# Designing an antibody against Turandot X

How does an antibody grip a helical surface where acidic, basic and hydrophobic side chains lie close together? It has to cover the nonpolar groups without burying charges that lack a partner. That is the problem posed by this site on Protein Turandot X from Drosophila pseudoobscura pseudoobscura.

Target sequence: QKDDQYDTEKSRILEIYNNPAVDEFTKERNIPKLIEFYRRYPARIQLPDADKRQWDEFVARYTESQTKLVDGLPAQGGWVGSVLSSTVGNLIAKFIFSLIRYDPTTPKPIGAP

Starting antibody Fv: VH: QVQLVQSGAEVKKPGASVKVSCKASGYTFTFYLIHWVRQAPGQGLEWMGRIRPKDGETKYAPRLQDRVTMTRDTSTSTVYMELSSLRSEDTAVYYCARDELASLWYWGQGTTVTVSS VL: DVVMTQSPLSLPVTLGQPASISCKSSQSLVFNEGNHRLNWFQQRPGQSPRRLIYWGYVPTSGVPDRFSGSGSGTDFTLKISRVEAEDVGVYYCMQSVQSLFTFGQGTRLEIK

Predicted structure:
Amino acid sequence: QKDDQYDTEKSRILEIYNNPAVDEFTKERNIPKLIEFYRRYPARIQLPDADKRQWDEFVARYTESQTKLVDGLPAQGGWVGSVLSSTVGNLIAKFIFSLIRYDPTTPKPIGAP
Amino acid sequence: QVQLVQSGAEVKKPGASVKVSCKASGYTFTFYLIHWVRQAPGQGLEWMGRIRPKDGETKYAPRLQDRVTMTRDTSTSTVYMELSSLRSEDTAVYYCARDELASLWYWGQGTTVTVSS
Amino acid sequence: DVVMTQSPLSLPVTLGQPASISCKSSQSLVFNEGNHRLNWFQQRPGQSPRRLIYWGYVPTSGVPDRFSGSGSGTDFTLKISRVEAEDVGVYYCMQSVQSLFTFGQGTRLEIK
């Protein structure tokens, strides 16, 4: 039941971020879904600690960019309307790659910490 | 695990000031705005303002702008909300909440301020 | 200021039945393409508010799937597909399209 929801949400994430037909605007618009997926399934995310720290910094920066738009401040430079810079793109790619490498046929212990 | 822990209850006389603290932990303090929201007994939620801990910039609700001051201390990861010239209608529970994605996910436990003559 | 108007203000519901709460704003809450800066909070008796839904439709982690948000522009709805005893409390909408956040008046949900 929980595994069914995880697999469904993972598929939705991959349809967006592991899909060459999806444009950058659609990927940017869906960043909140990616953040919620990361937070909902932390035990399923196989990232080194350094990459997790970079991910946390990205979430904070993304939040700040959304706050600036709420405050009516103009977007600046290469930050304009897009958070998919090469650095952020690499972090997202690492995250997506970890989801693809995760073997869906390997059972997970139910309730294991 | 993000936590916002607020100072204890206060009882004040009309005309006095109150300063409520909100200590943040479990995240990088300077990365997120902190908002203040209050709730008078039996009433709804009222947004009071917010502070950016990075540089101390604030925005306040216009009705409170003359009387509210928000500050922060980055060395203790603490924000403060001070309300001056207290009136009986300022009796409320005062909450701090962390901004995330232009929303308020994490809330403090609340601080009851009672203003009575 | 963006005025948020909730209805009903009092909502008695039979256990297991659906409930709907309306929130209307005086201005559009469309922030950018398909992104609505409308939030829903639940406040159980004696507790701090808890966020249920943000950006119009996105559930907060850990919120039961019986809660959903719908609507667009200025007209939004929180739905509870099957009300449970733990759902008793006051529900608030809040706009975050502008830096001056504003809340609706609240809807008190009670089990009849």

All structures and binding effects here come from computation, not measurement. Residues are numbered sequentially along each chain. Each design is made from, and compared with, the current lead, initially the starting Fv.

## Light-chain p.Ser96Gln + p.Val97Tyr

Would you keep this CDR-L3 variant or drop it?

Prediction: Either way; binding stays equally poor. Neither the starting Fv nor this bulkier version can be placed reliably on the target, so there are no contacts to compare. The starting Fv remains the current lead.

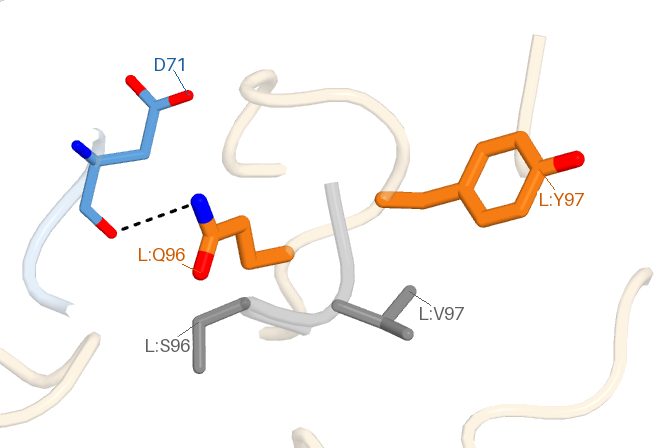
Light-chain p.Ser96Gln + p.Val97Tyr near target Asp71, with the old binder overlaid on the new pose, old side chains gray, new ones orange and target residues blue. Dashes in these pictures mark polar contacts in a single prediction; the text follows the consensus of the predictions, so the two can differ.

## Light-chain p.Glu33Ile + p.Ser61Tyr

What do these substitutions do to complex formation?

Prediction: They leave it unaffected. Removing a CDR-L1 charge and adding a CDR-L2 ring still yields no dependable binding mode, and neither is kept.

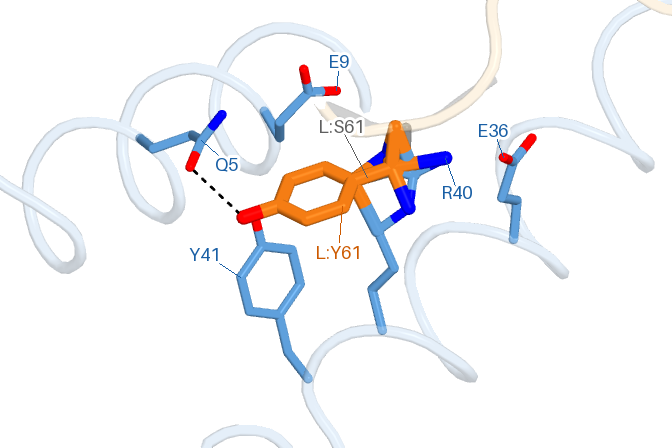
Overlay of light-chain p.Ser61Tyr near target Glu36, Arg40 and Tyr41.

## Light-chain p.Pro59Arg + p.Val97Ile

In which direction does this pair shift affinity?

Prediction: Upward; affinity likely rises. A defined complex now appears. In CDR-L2, light-chain Arg59 sits near the similarly charged target Arg40, while light-chain Ile97 grazes target Val70. These contacts do not explain the gain, but the design becomes the current lead.

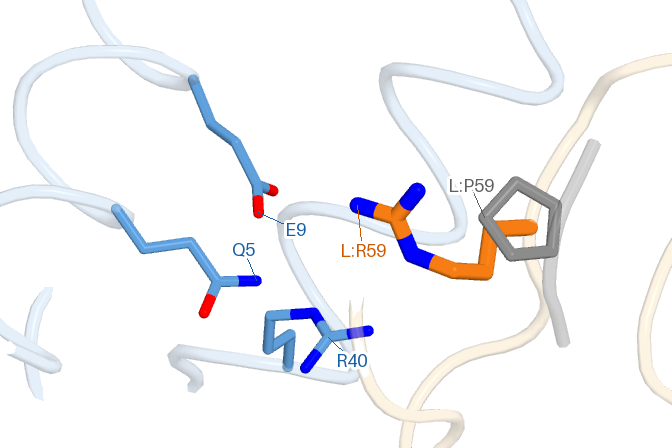
Light-chain p.Pro59Arg near target Gln5, Glu9 and Arg40.

## Heavy-chain p.Asp99Gln + light-chain p.Tyr54Leu

How do these substitutions alter recognition of the target?

Prediction: Recognition worsens sharply, and the pair is dropped. In the current lead, heavy-chain Asp99 in CDR-H3 only brushes target Thr63 and Thr67. Light-chain Tyr54, a framework residue, rests against target Pro32 and Glu36 and hydrogen-bonds to the latter. Leucine cannot form that bond, which may be one reason no reliable complex remains.

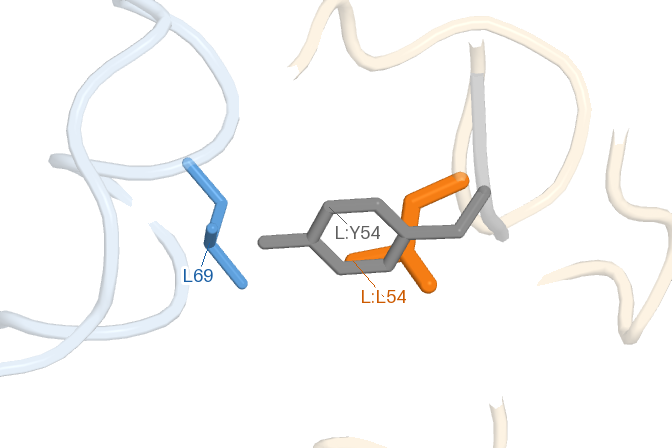
Overlay of light-chain p.Tyr54Leu near target Leu69.

## Heavy-chain p.Ala102Val + p.Trp105Ala

Could these CDR-H3 substitutions boost binding?

Prediction: Yes, likely by a large margin. Heavy-chain Ala102 skims target Thr67 and Val70, whereas valine packs against target Gln66. Heavy-chain position 105 gives up a marginal contact with target Arg39, and light-chain Arg59 gains a salt bridge to target Glu9. The loop may fit better with its bulk redistributed, though neither substitution is tested alone. This becomes the current lead.

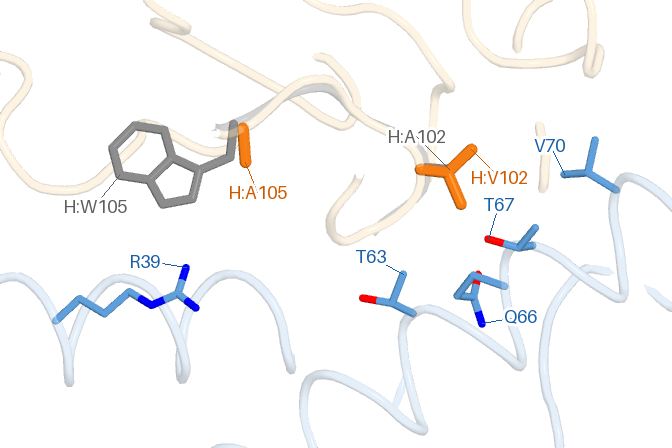
Heavy-chain p.Ala102Val + p.Trp105Ala near target Arg39, Gln66, Thr67 and Val70.

## Heavy-chain p.Tyr32Ser + light-chain p.Ile97Phe

If you try this pair, what would you anticipate for binding?

Prediction: A decline, so it is discarded. Heavy-chain Tyr32 in CDR-H1 covers target Ala60 and Thr63 and hydrogen-bonds to the Ala60 backbone. Serine, probably too short to reach, holds no lasting contact. Light-chain Phe97 merely grazes target Leu69 and Val70, and heavy-chain Lys59 loses its salt bridge to target Asp71. New packing elsewhere apparently fails to compensate.

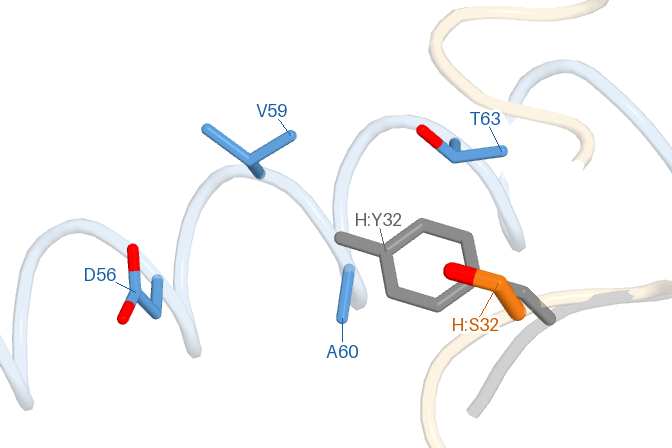
Heavy-chain p.Tyr32Ser near target Asp56, Val59, Ala60 and Thr63.

## Heavy-chain p.Glu100Val + light-chain p.Gln98Tyr

Would you keep this variant or drop it?

Prediction: Drop it; binding suffers badly. Heavy-chain Glu100 in CDR-H3 forms a salt bridge with target Arg39 and leans on target Val59, while light-chain Gln98 in CDR-L3 hardly reaches target Val70. The variant has no dependable placement, plausibly because valine leaves the arginine without that counter-charge.

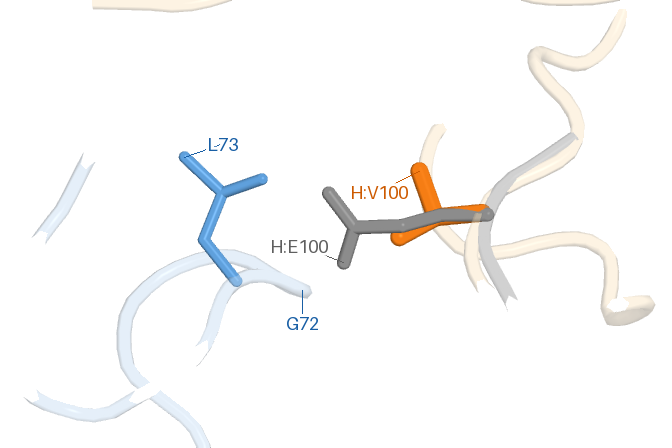
Overlay of heavy-chain p.Glu100Val near target Gly72 and Leu73.

## Light-chain p.Glu33Tyr + p.Thr60Tyr

What do two added tyrosines do to complex formation?

Prediction: They leave it about the same. Light-chain position 33 trades its salt bridge with target Arg29 for wider packing across target Phe25, Glu28 and Arg29 and a hydrogen bond to the target Gly81 backbone. Light-chain position 60 in CDR-L2 goes from glancing contact to packing against target Glu36 and Arg39. Gains and losses may cancel, and the current lead stands.

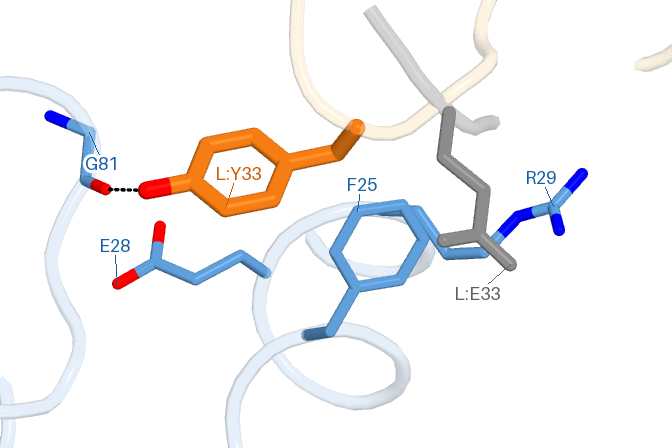
Overlay of light-chain p.Glu33Tyr near target Phe25, Glu28, Arg29 and Gly81.

## Light-chain p.Val30Leu + p.Glu33Asn

Which way do these CDR-L1 substitutions move affinity?

Prediction: Upward, but only slightly. Light-chain position 30 has no persistent target contact with either side chain. Light-chain Asn33 gives up the salt bridge to target Arg29 and lightly touches target Phe25, Arg29, Tyr62 and Gln66. The contacts offer no clear reason for the gain, but this becomes the current lead.

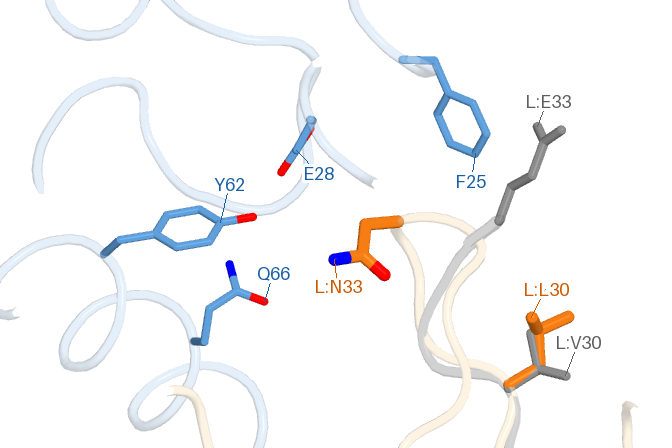
Overlay of light-chain p.Val30Leu + p.Glu33Asn near target Phe25, Glu28, Tyr62 and Gln66.

## Heavy-chain p.Lys54Asn + light-chain p.Tyr54Lys

How does this pair alter recognition?

Prediction: Recognition worsens greatly, and neither substitution is kept. Heavy-chain Lys54 in CDR-H2 only skims target Glu64, whereas light-chain Tyr54 engages target Pro32 and Glu36. Although lysine could pair with that glutamate, no credible complex survives. As with leucine, the missing tyrosine ring and hydroxyl are plausible culprits.

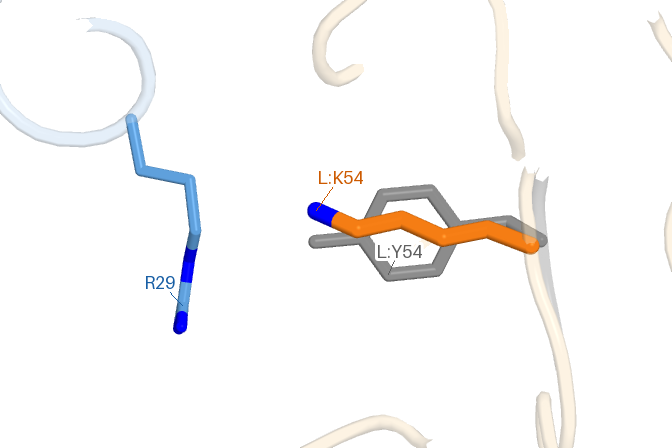
Overlay of light-chain p.Tyr54Lys near target Arg29.

## Light-chain p.Tyr57Trp + p.Ser61Trp

Could two new tryptophans in CDR-L2 boost binding?

Prediction: No, binding likely stays level. Light-chain position 57 still lies against target Lys33. Light-chain position 61 keeps its backbone hydrogen bond to target Glu36 and its packing with target Arg39 and Arg40. The larger side chains find no new partners and are not adopted.

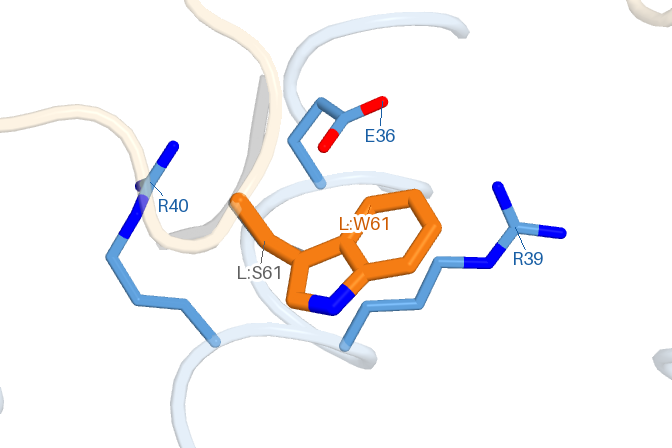
Light-chain p.Ser61Trp near target Glu36, Arg39 and Arg40.

## Light-chain p.Tyr57Phe + p.Ile97Val

What would you anticipate for binding after trimming these side chains?

Prediction: Essentially no change. Light-chain position 57 loses its hold on target Lys33, suggesting that this contact is dispensable. Light-chain position 97 still grazes target Val70, and now Ala75 too. The current lead stays.

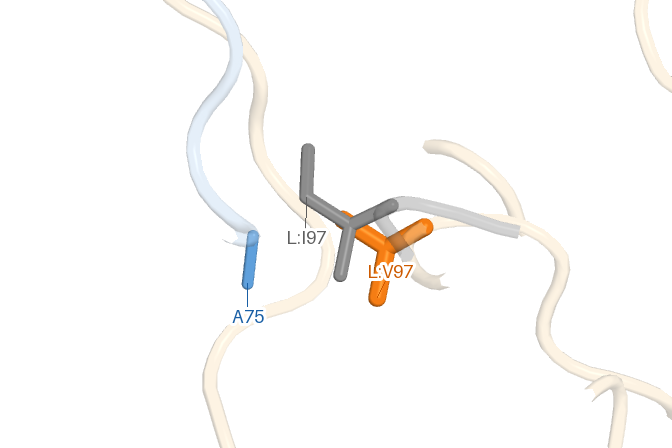
Light-chain p.Ile97Val near target Ala75.

## Light-chain p.Arg37Leu + p.Ile97Val

Is this a variant to keep or to drop?

Prediction: Drop it; binding suffers severely. Light-chain Arg37 in CDR-L1 hydrogen-bonds to target Gln66, which a leucine side chain cannot do, and the variant has no reliable binding mode. Since light-chain Val97 is tolerated in the preceding design, losing the arginine is the likelier cause.

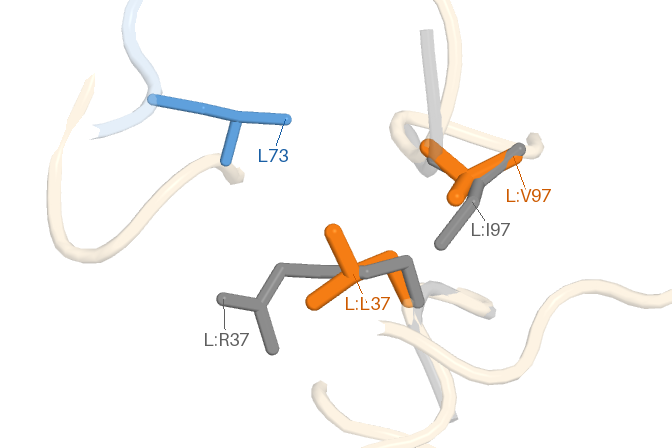
Overlay of light-chain p.Arg37Leu + p.Ile97Val near target Leu73.

## Light-chain p.His36Tyr + p.Ile97Val

How does complex formation respond to this pair?

Prediction: It is essentially unaffected. Neither histidine nor tyrosine at light-chain position 36 in CDR-L1 consistently meets the target, and light-chain position 97 remains at the edge of target Val70. Neither substitution is carried forward.

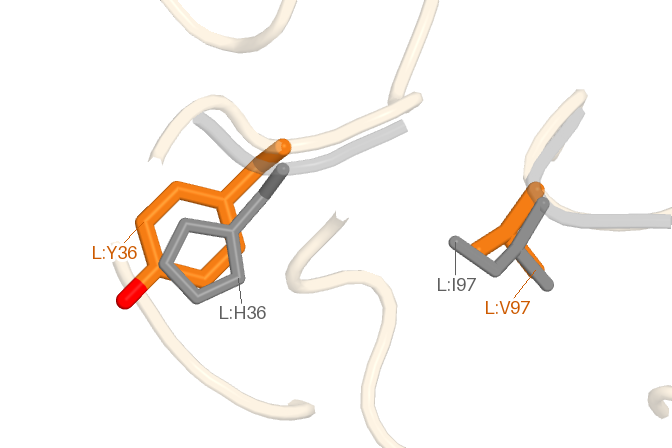
Light-chain p.His36Tyr + p.Ile97Val, with no target residue close enough to draw.

## Light-chain p.Arg59Pro + p.Ile97Val

In which direction does restoring these starting residues shift affinity?

Prediction: Neither; affinity is likely unchanged. Light-chain Pro59 loses a backbone hydrogen bond to target Arg40 but also removes a like charge beside it, possibly an even trade. Light-chain Val97 still brushes target Val70. The pair that first gives a defined complex seems unnecessary after the later substitutions, though the current lead retains it.

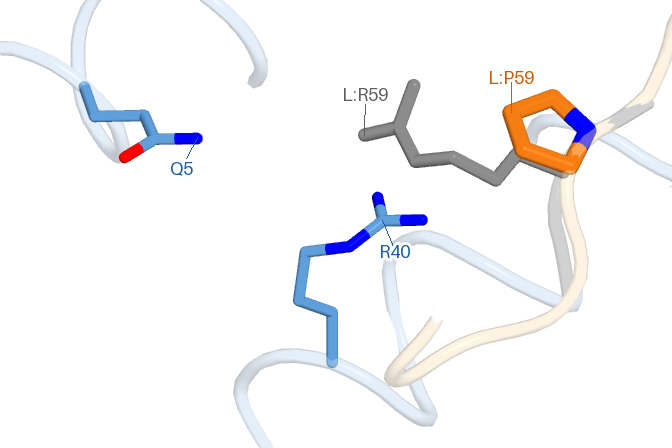
Light-chain p.Arg59Pro near target Gln5 and Arg40.

## Light-chain p.Arg37Leu + p.Val58Ile

What happens to recognition with these substitutions?

Prediction: It worsens drastically, and the design is discarded. In the current lead, light-chain Val58 in CDR-L2 sits against target Pro32 and Lys33, and light-chain Arg37 bonds to target Gln66. The variant cannot be placed with confidence. Isoleucine might crowd its neighbours, but a second collapse involving light-chain p.Arg37Leu points toward the lost arginine.

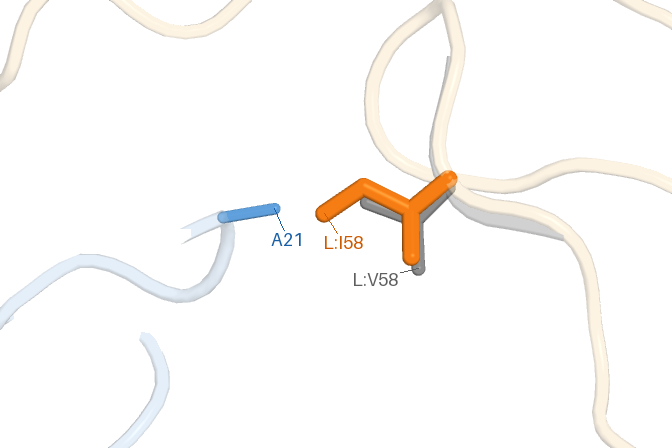
Overlay of light-chain p.Val58Ile near target Ala21.

## Light-chain p.Asn32Ser + p.Arg59Asp

Could this pair strengthen binding?

Prediction: No, binding likely stays level. Light-chain position 32 in CDR-L1 skims target Phe25 either way. Light-chain Asp59 keeps the backbone hydrogen bond to target Arg40 and removes the like charge, yet forms no salt bridge. Charge here appears to matter little, and the current lead is unchanged.

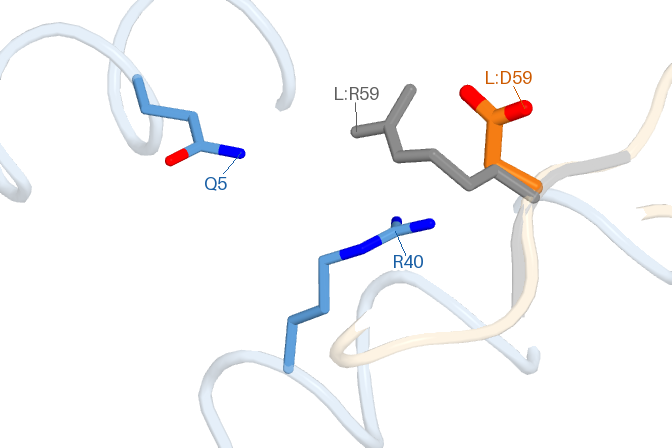
Light-chain p.Arg59Asp near target Gln5 and Arg40.

## Heavy-chain p.Leu101Ala + light-chain p.Ser99Arg

If you try these substitutions, what binding outcome would you expect?

Prediction: A steep decline, so they are dropped. Heavy-chain Leu101 in CDR-H3 nestles among target Pro32, Ile35 and Tyr62, with a backbone hydrogen bond to target Thr63. Light-chain Ser99 in CDR-L3 only grazes target Val70 and Asp71. No dependable complex remains: alanine probably underfills the hydrophobic patch, though the bulky arginine may also interfere.

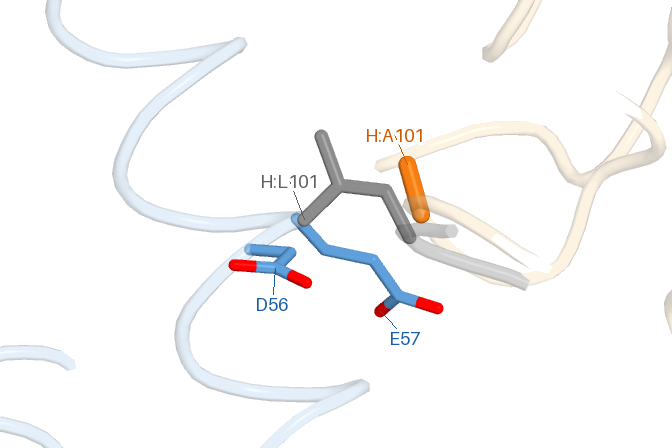
Overlay of heavy-chain p.Leu101Ala near target Asp56 and Glu57.

## What does this target want from a binder?

The best design combines heavy-chain p.Ala102Val + p.Trp105Ala with light-chain p.Val30Leu + p.Glu33Asn + p.Pro59Arg + p.Val97Ile. It is predicted to bind far better than the starting Fv, although confidence in its interface is only moderate.

Final sequence: VH: QVQLVQSGAEVKKPGASVKVSCKASGYTFTFYLIHWVRQAPGQGLEWMGRIRPKDGETKYAPRLQDRVTMTRDTSTSTVYMELSSLRSEDTAVYYCARDELVSLAYWGQGTTVTVSS VL: DVVMTQSPLSLPVTLGQPASISCKSSQSLLFNNGNHRLNWFQQRPGQSPRRLIYWGYVRTSGVPDRFSGSGSGTDFTLKISRVEAEDVGVYYCMQSIQSLFTFGQGTRLEIK

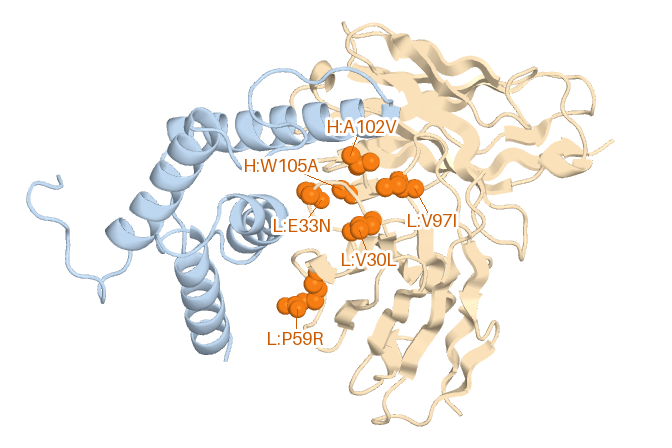
The final complex, with the target pale blue, the binder pale orange and side chains that differ from the start as orange spheres.

The predictions favour a CDR-H3 combining charge with aliphatic packing: heavy-chain Glu100 opposite target Arg39, heavy-chain Leu101 on the hydrophobic patch, and heavy-chain Val102 against target Gln66 and Val70, accompanied by a small heavy-chain Ala105. Around it, they favour tyrosines that both pack and hydrogen-bond at heavy-chain position 32 and light-chain position 54, and the long hydrogen-bond donor light-chain Arg37. Heavy-chain Arg50 and Lys59 supply modelled counter-charges for target Asp71.

Because every design changes two residues, these individual roles remain inferences. Still, the predictions argue against shrinking the central contact residues or stripping their polar groups, and show little benefit from extra aromatic bulk at light-chain positions 57, 60 and 61.